# Mutating a helical minibinder against a barstar-domain protein

A tryptophan in a loop, flanked by a glutamate and a phenylalanine, was the most distinctive residue of the site in this run. It belonged to the target, a barstar (barnase inhibitor) domain-containing protein from Thermomonosporaceae. The binder was a helical miniprotein of 74 residues. Every structure and every effect on binding reported here was computed, not measured.

Target sequence: MDELLTERLRPGVYQWRAVPASGAVGGGGWAGRAEEAGWRAFHLDGRRVRDKEAFLRLCAEVFAFPEWFGGNWDALEDCLADLSWAPARAGYVVLYESWAELAEADQCSFRTVLDVFADAVEAWRDTPTPMTVLLPSVGVEVAGVPRLA

Starting binder sequence: GLSDEEILREYAETNHKVRKIYRESGDYKLDEILKKLKEIQKKMRKARNEEERREVLKEIREVFRELKEEEKRR

Predicted starting complex, target first:
Amino acid sequence: MDELLTERLRPGVYQWRAVPASGAVGGGGWAGRAEEAGWRAFHLDGRRVRDKEAFLRLCAEVFAFPEWFGGNWDALEDCLADLSWAPARAGYVVLYESWAELAEADQCSFRTVLDVFADAVEAWRDTPTPMTVLLPSVGVEVAGVPRLA
Amino acid sequence: GLSDEEILREYAETNHKVRKIYRESGDYKLDEILKKLKEIQKKMRKARNEEERREVLKEIREVFRELKEEEKRR
């Protein structure tokens, strides 16, 4: 987290070894630290997300997609590349917790999610506000996704 | 100077109106307007100075004019 907030980490989709200690005083400290540094933080709680429709609903809620959101993968990619309704000063950080629920229940959709996140990261690369997506490690690994040290 | 907030507000309002009308109607004439908005979005993400931001704002306003003209024809 600190490497991301100080821009020492290349923006990307990463497996994150552990959720950092929550700032020692609260469970959501990572988001507070990110926003204090000018980053817009999004927390996707995947505990109840086991298919495409549930994932799209979660995204619409967490990213606050406008009412015209079309509810499909192309629409998700467009909205993640836009985010004009949720501007950031330094960048965007997305934490996808409990991602294994989708990966186990609907592997094809999970691979599509990874592709959509990769496309979103690339859309923001080399802009003033890059995007990074973190997948916390919970004893299950994602093939092809690099780890944060 | 032109602020990032002003540009974002104008883009968001224009984009919202276009996409809402497009979703409700499915009108193919709005396809070109949506295409222009996607190109503007790319430029907006990459704008790093006041001149680039001014160019983006001009493009947003032209798209809004095109939308208003299209609404009159409907």
């Amino acid at each position: 987290m600190d490497e991301l907030l100080t821009e020492r980490l290349r923006p990307g989709v990463y497996q994150w070894r552990a959720v950092p200690a929550s700032g020692a005083v609260g469970g959501g400290g990572w988001a507070g630290r990110a926003e204090e540094a000018g980053w817009r933080a999004f927390h996707l709680d995947g505990r109840r997300v086991r298919d495409k429709e549930a994932f799209l609903r979660l995204c619409a809620e967490v990213f606050a997609f406008p009412e015209w959101f079309g509810g499909n993968w192309d629409a998700l990619e467009d909205c993640l590349a836009d985010l004009s309704w949720a501007p950031a000063r330094a960048g965007y950080v997305v934490l996808y917790e409990s991602w294994a629920e989708l990966a186990e229940a609907d592997q094809c959709s999970f691979r599509t999610v990874l592709d959509v996140f990769a496309d979103a990261v690339e859309a923001w690369r080399d802009t003033p506000t890059p995007m990074t997506v973190l997948l916390p490690s919970v004893g299950v690994e994602v093939a092809g996704v690099p780890r944060l040290a | 100077g032109l602020s990032d907030e002003e540009i974002l507000r104008e883009y968001a309002e224009t984009n919202h109106k276009v996409r809402k009308i497009y979703r409700e109607s499915g009108d193919y004439k709005l396809d070109e307007i949506l295409k222009k908005l996607k190109e503007i979005q790319k430029k907006m993400r990459k704008a790093r100075n006041e001149e680039e931001r001014r160019e983006v704002l001009k493009e947003i306003r032209e798209v809004f004019r095109e939308l208003k003209e299209e609404e009159k024809r409907r």

Each step mutated the current lead, meaning the best design up to that point, and was compared with it. The starting design served as the first lead, although it could not be placed on the target with confidence.

## Step 1: Y11->H

Y11->H in the binder gave a design predicted to bind more poorly than the current lead. The mutation replaced a tyrosine in helix 1 with a smaller, more polar ring. Neither version had a reliable position on the target, so no particular contact could account for the difference. Y11 was kept.

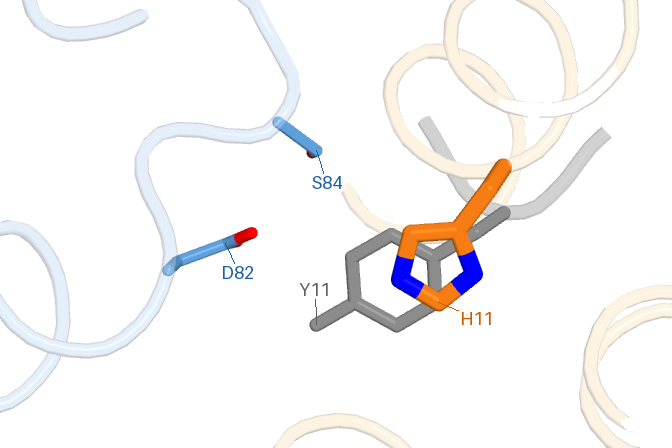
Close-up of Y11->H, with the old side chain in gray, the new one in orange and target residues D82 and S84 in blue. The close-ups each come from a single predicted structure, whose polar contacts are dashed; the description keeps to bonds found in a majority of the models.

## Step 2: Y11->F

The Y11->F variant was expected to leave the binder less able to bind the target. Phenylalanine kept the aromatic ring at this helix 1 position and removed only the hydroxyl. Together with the histidine result, this suggested a preference for tyrosine, but the binding geometry was too uncertain to show why. The starting design remained the current lead.

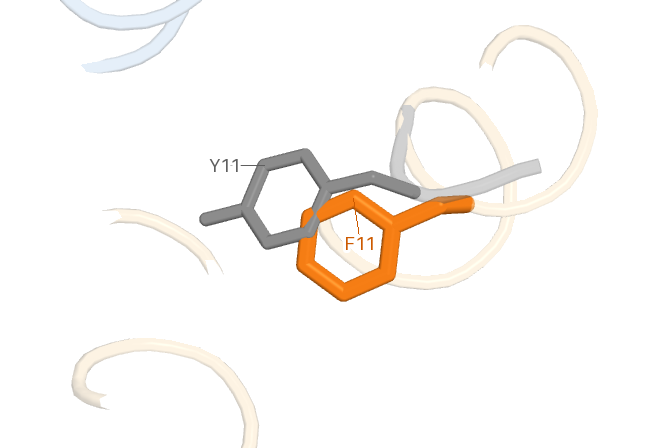
Close-up of Y11->F, with the old binder laid onto the new pose and no target residue near enough to be drawn.

## Step 3: A47->V

Variant A47->V behaved in the predictions as a binder roughly equivalent to the current lead. A small alanine in the loop after helix 2 became a branched, more hydrophobic valine. The binder's placement stayed unresolved with either residue, and the mutation was not carried forward.

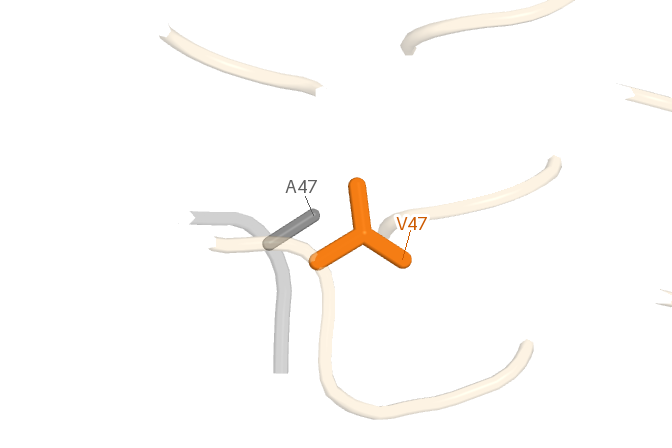
Close-up of A47->V, with no target residue near enough to be drawn.

## Step 4: Y11->M + Q41->I + R45->L + R48->M

Y11->M + Q41->I + R45->L + R48->M produced a poorer predicted binder than the current lead. Nonpolar side chains went into position 11 in helix 1, positions 41 and 45 in helix 2, and position 48 in the following loop. This removed two positive charges and several hydrogen-bonding groups. With no dependable complex before or after, the decline could not be traced to any one mutation, and all four were dropped.

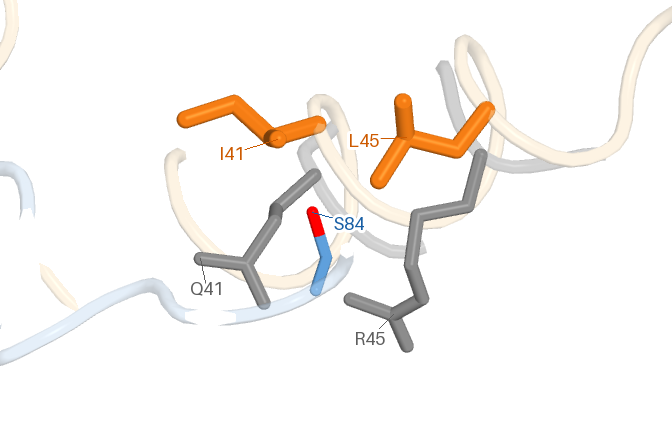
Close-up of R45->L and Q41->I with target residue S84, the old binder laid onto the new pose.

## Step 5: L8->I + H16->N + K38->T + R45->Q

The L8->I + H16->N + K38->T + R45->Q variant was predicted to be less able to bind the target. In helix 1, a leucine became its beta-branched isomer and a histidine became a small amide. In helix 2, two long cationic side chains became shorter and neutral. Losing positive charge may have been unhelpful against an acidic target, but there were no trustworthy contacts to support that inference. The current lead did not change.

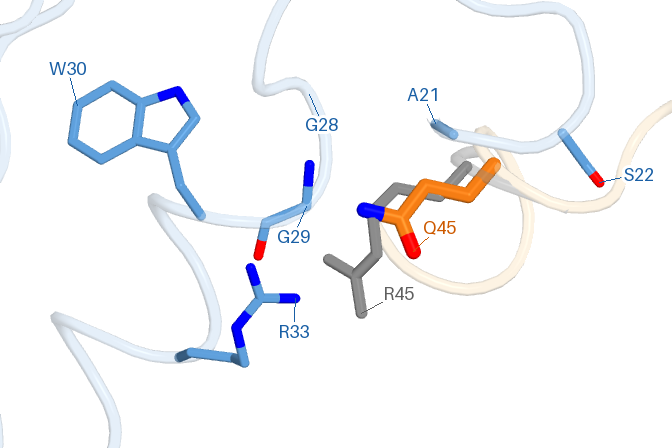
Close-up of R45->Q with target residues A21, S22, G28, G29, W30 and R33, the old binder laid onto the new pose.

## Step 6: Q41->V

Variant Q41->V was modelled as an improved binder. With glutamine at this helix 2 position the complex had been ill-defined, whereas valine rested against target D82 in a confidently placed binder. Valine cannot pair with an aspartate's charge, so the benefit probably came from the fit of a compact side chain.

The rest of the interface could now be read. In helix 1, binder R19 and R23 lay against target W68, and binder Y11 hydrogen-bonded to target D82. In helix 2, binder R45 reached target A81, A123 and W124. This variant became the current lead.

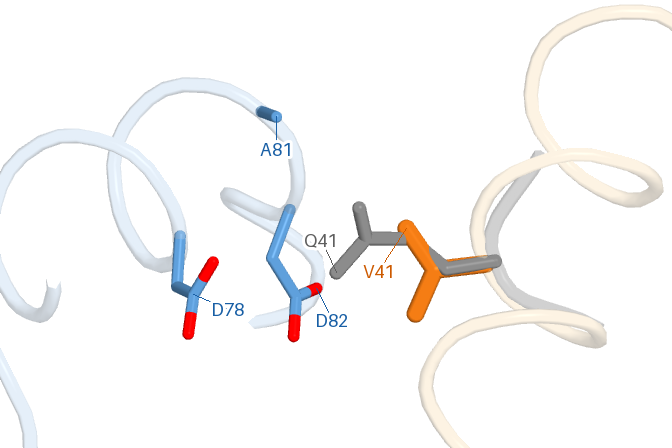
Close-up of Q41->V with target residues D78, A81 and D82.

## Step 7: R19->K + R23->I + V41->F + A47->F

R19->K + R23->I + V41->F + A47->F left the binder with weaker predicted binding than the current lead. Beforehand, both helix 1 arginines had leaned on target W68, and R23 had also hydrogen-bonded to the backbone of target E67. Binder V41 had met target D82, while loop residue A47 only grazed target P128.

After the mutations, the binder no longer had a well-defined position. Losing the arginines' flat guanidinium groups beside the tryptophan could have been responsible, as could crowding at position 41, but this step did not separate the causes. None of the mutations was kept.

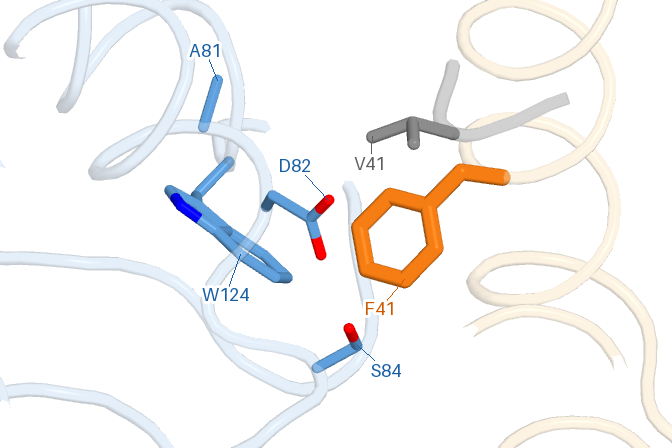
Close-up of V41->F with target residues A81, D82, S84 and W124.

## Step 8: L34->F

The L34->F variant was expected to reduce the binder's ability to bind the target. Leucine at this helix 2 position had made no consistent contact with the target, and the larger phenylalanine merely brushed target D78. An aromatic ring offers little to a carboxylate, though so marginal a contact did not really explain the decline. The current lead kept L34.

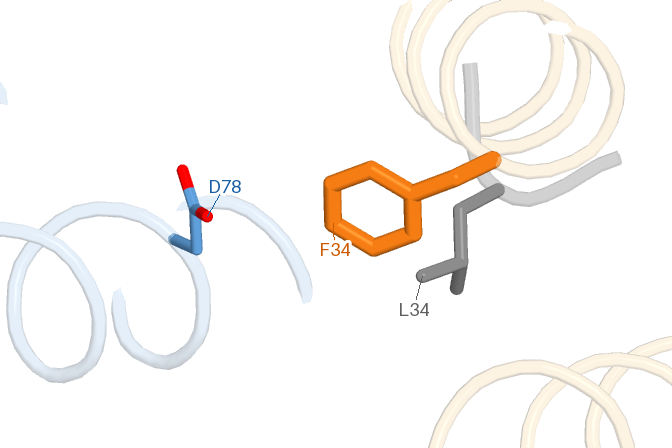
Close-up of L34->F with target residue D78.

## Step 9: V41->Y

Variant V41->Y behaved computationally as a severely compromised binder. Valine had fitted against target D82, but with tyrosine the complex became uncertain again. The likely reason was that helix 2 approached the target too closely here to accommodate a large ring. That reading also fitted the advantage of valine over the longer glutamine, and the decline of the combination containing F41. V41 stayed.

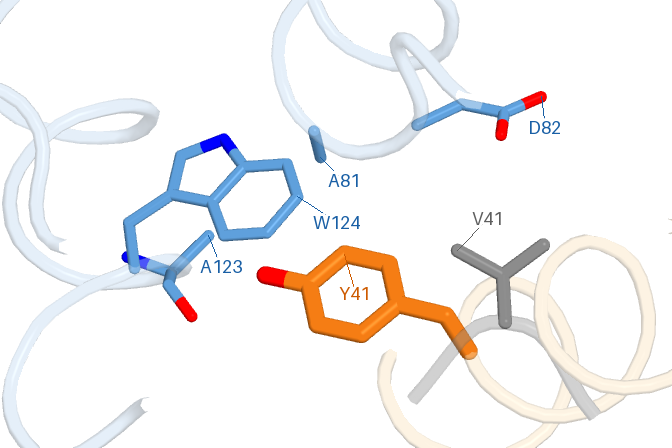
Close-up of V41->Y with target residues A81, D82, A123 and W124.

## Step 10: R45->V

R45->V in the binder gave far poorer predicted binding than the current lead. From helix 2, the arginine had hydrogen-bonded to the backbones of target A81 and A123 while lying against both alanines and W124. Valine has neither that reach nor any side-chain donors, and the variant could not be positioned reliably. The residue that suited position 41 thus appeared inadequate one helical turn away, and R45 was retained.

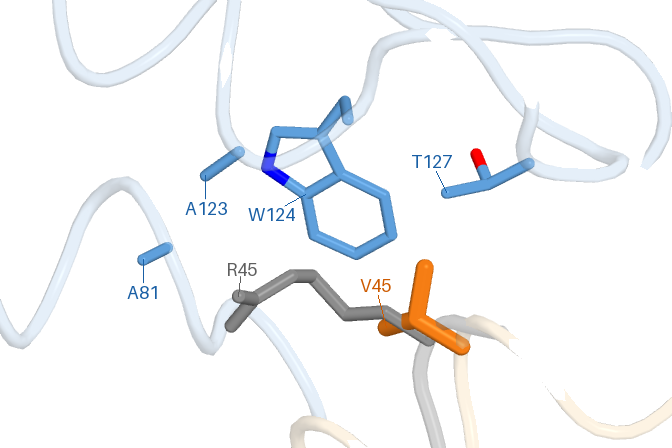
Close-up of R45->V with target residues A81, A123, W124 and T127, the variant laid onto the earlier design's pose.

## Step 11: G1->S + H16->N + L34->F + E71->L

The G1->S + H16->N + L34->F + E71->L variant was predicted to be far better able to bind the target. In helix 1, H16 had rested on target E67, whereas N16 hydrogen-bonded to target W68. Position 1 at the N terminus, position 34 in helix 2 and position 71 in helix 3 had no persistent target contact before or after.

Contacts also shifted along helix 1. Binder L8 left target S84 and P87, and binder Y11 lost its hydrogen bond to target D82. In exchange, binder A12 settled against S84, while D82 gained a hydrogen bond from binder N15 and a salt bridge with binder R19.

Better pairing of that aspartate was a plausible source of the gain, but no single mutation could be credited. Both H16->N and L34->F had appeared earlier in poorer variants, so context probably mattered. All four mutations passed into the current lead.

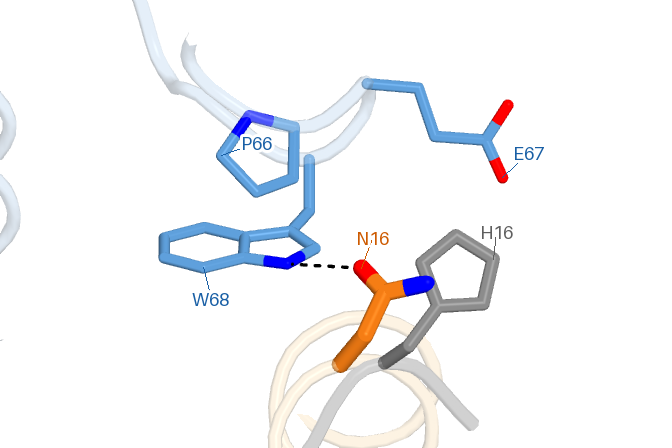
Close-up of H16->N with target residues P66, E67 and W68.

## Step 12: N49->S

Variant N49->S was modelled as a badly compromised binder. Neither asparagine nor serine at this loop position held a contact with the target, yet the helix 1 rearrangement was reversed. Binder L8 and Y11 regained their earlier contacts, A12 left target S84, and N15 and R19 lost their bonds to target D82. Asparagine often caps helices or shapes turns, so N49 may have supported the interface through the binder's own geometry. It was kept.

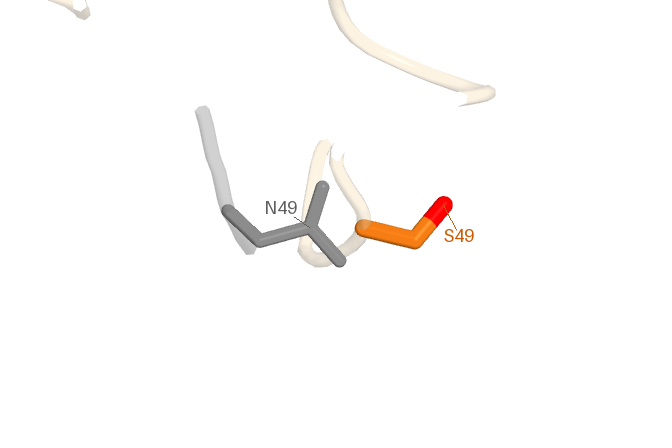
Close-up of N49->S, with no target residue near enough to be drawn.

## Step 13: N16->E

N16->E made the design a far poorer predicted binder than the current lead. The asparagine's hydrogen bond to target W68 disappeared, and glutamate only skimmed target P66 and W68. Elsewhere, binder R23 lost a hydrogen bond to the backbone of target F69, and binder K38 lost a salt bridge with target D78. A negative charge was probably unwelcome so near target E67. The mutation was discarded.

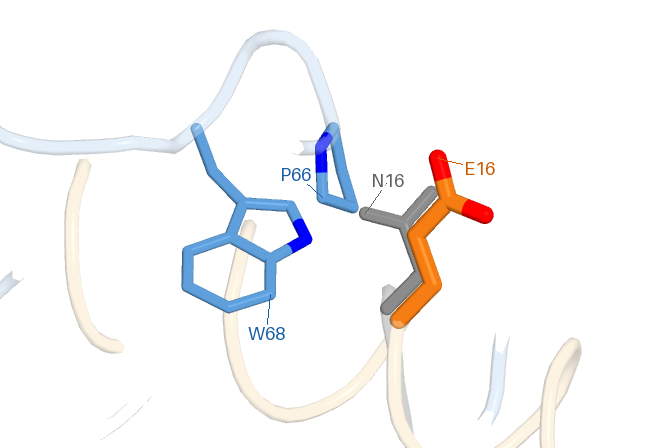
Close-up of N16->E with target residues P66 and W68.

## Step 14: N16->Y

The N16->Y variant was expected to leave the binder better able to bind the target. In place of asparagine's hydrogen bond to target W68, tyrosine spread across target P66, E67 and W68 and hydrogen-bonded to E67. Binder R19 also gained a salt bridge with target D78. A broad, neutral ring with a polar tip seemed well matched to a loop that was partly hydrophobic and partly acidic.

The same R23 and K38 interactions were lost as with glutamate, which suggested that their loss alone had not caused the previous decline. The Y16 variant became the current lead.

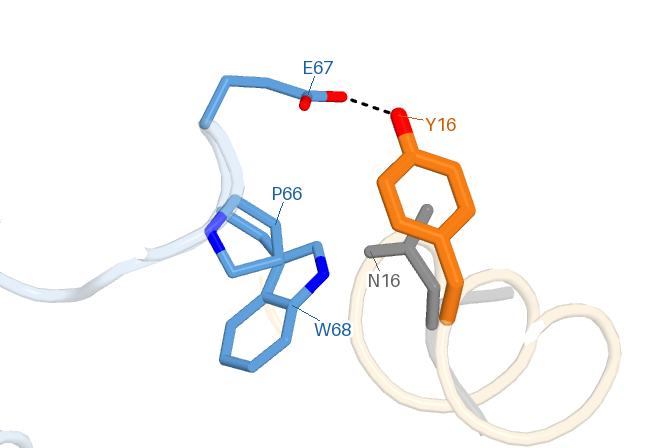
Close-up of N16->Y with target residues P66, E67 and W68.

## Step 15: K20->I

Variant K20->I behaved in the predictions as a heavily compromised binder. The helix 1 lysine had formed a salt bridge with target E67, whereas isoleucine simply lay against E67 and W68. Binder R23 lost its hydrogen bond to the backbone of target W68, although binder K38 recovered its salt bridge with target D78. Covering a carboxylate with a nonpolar side chain while removing its charge partner was the likely cost. K20 stayed.

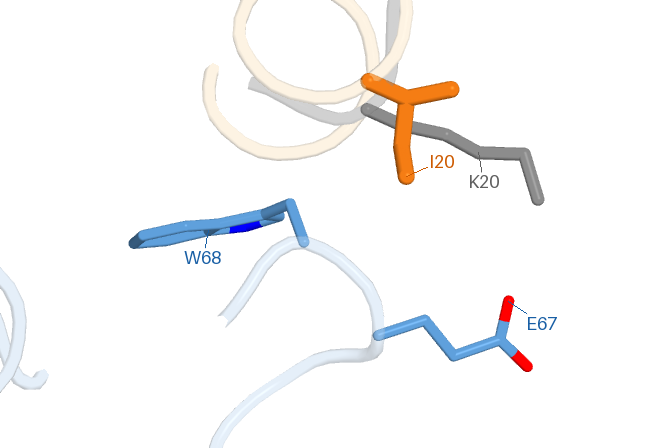
Close-up of K20->I with target residues E67 and W68.

## Step 16: Y11->L + R19->T + K20->M + R23->F

Y11->L + R19->T + K20->M + R23->F gave far weaker computed binding than the current lead. All four positions lay in helix 1. Y11 had contacted target S84, R19 had paired with target D78 and D82, and K20 had paired with target E67. Both arginines had rested on target W68, with R23 also bonding to its backbone and touching target G70.

The variant had no reliable placement on the target. Stripping three positive charges from a face opposite acidic residues was a reasonable explanation, though the individual effects were not resolved. The current lead was retained.

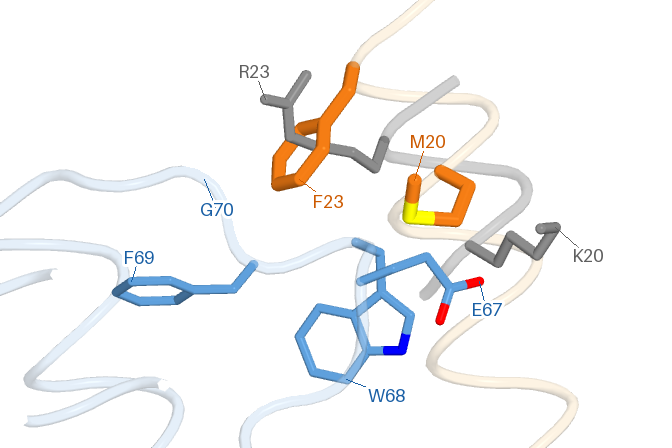
Close-up of R23->F and K20->M with target residues E67, W68, F69 and G70, the variant laid onto the earlier design's pose.

## The final design

The best design overall came from step 14 and differed from the start by G1->S + H16->Y + L34->F + Q41->V + E71->L. It was predicted to bind far better than the starting design, and its interface was modelled with confidence.

Final binder sequence: SLSDEEILREYAETNYKVRKIYRESGDYKLDEIFKKLKEIVKKMRKARNEEERREVLKEIREVFRELKEELKRR

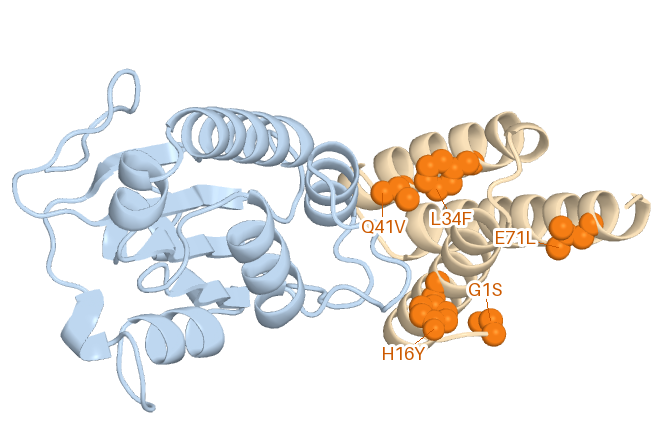
The whole final complex, with the target in pale blue, the binder in pale orange and the side chains that differ from the start as orange spheres.

## What this target wanted from a binder

The predictions favored a cationic helix 1 facing target W68 and the acidic residues around it. Binder R19 paired with target D78 and D82, K20 paired with target E67, and R23 engaged the tryptophan and its backbone. Tyrosine was the best residue tried at position 16, where it combined packing on the target loop with a hydrogen bond. Nearer the start of the helix, binder N15 hydrogen-bonded to target D82 and S84, and Y11 and A12 rested against S84, although N15 and A12 were never varied.

In helix 2, the predictions favored a compact valine at position 41 and an arginine at position 45, long enough to reach the backbones of target A81 and A123. In the following loop, binder R48 bonded to the backbone of target D126, and asparagine was preferred to serine at position 49 despite making no steady contact.

The changes to avoid, by these predictions, were a bulky ring at position 41, an acid at position 16, and nonpolar replacements for K20 or R45. Combinations that removed R19 and R23 also fared poorly. Overall, modelled binding was best when close packing came with positive charges for the target's carboxylates and hydrogen-bond donors for its backbone.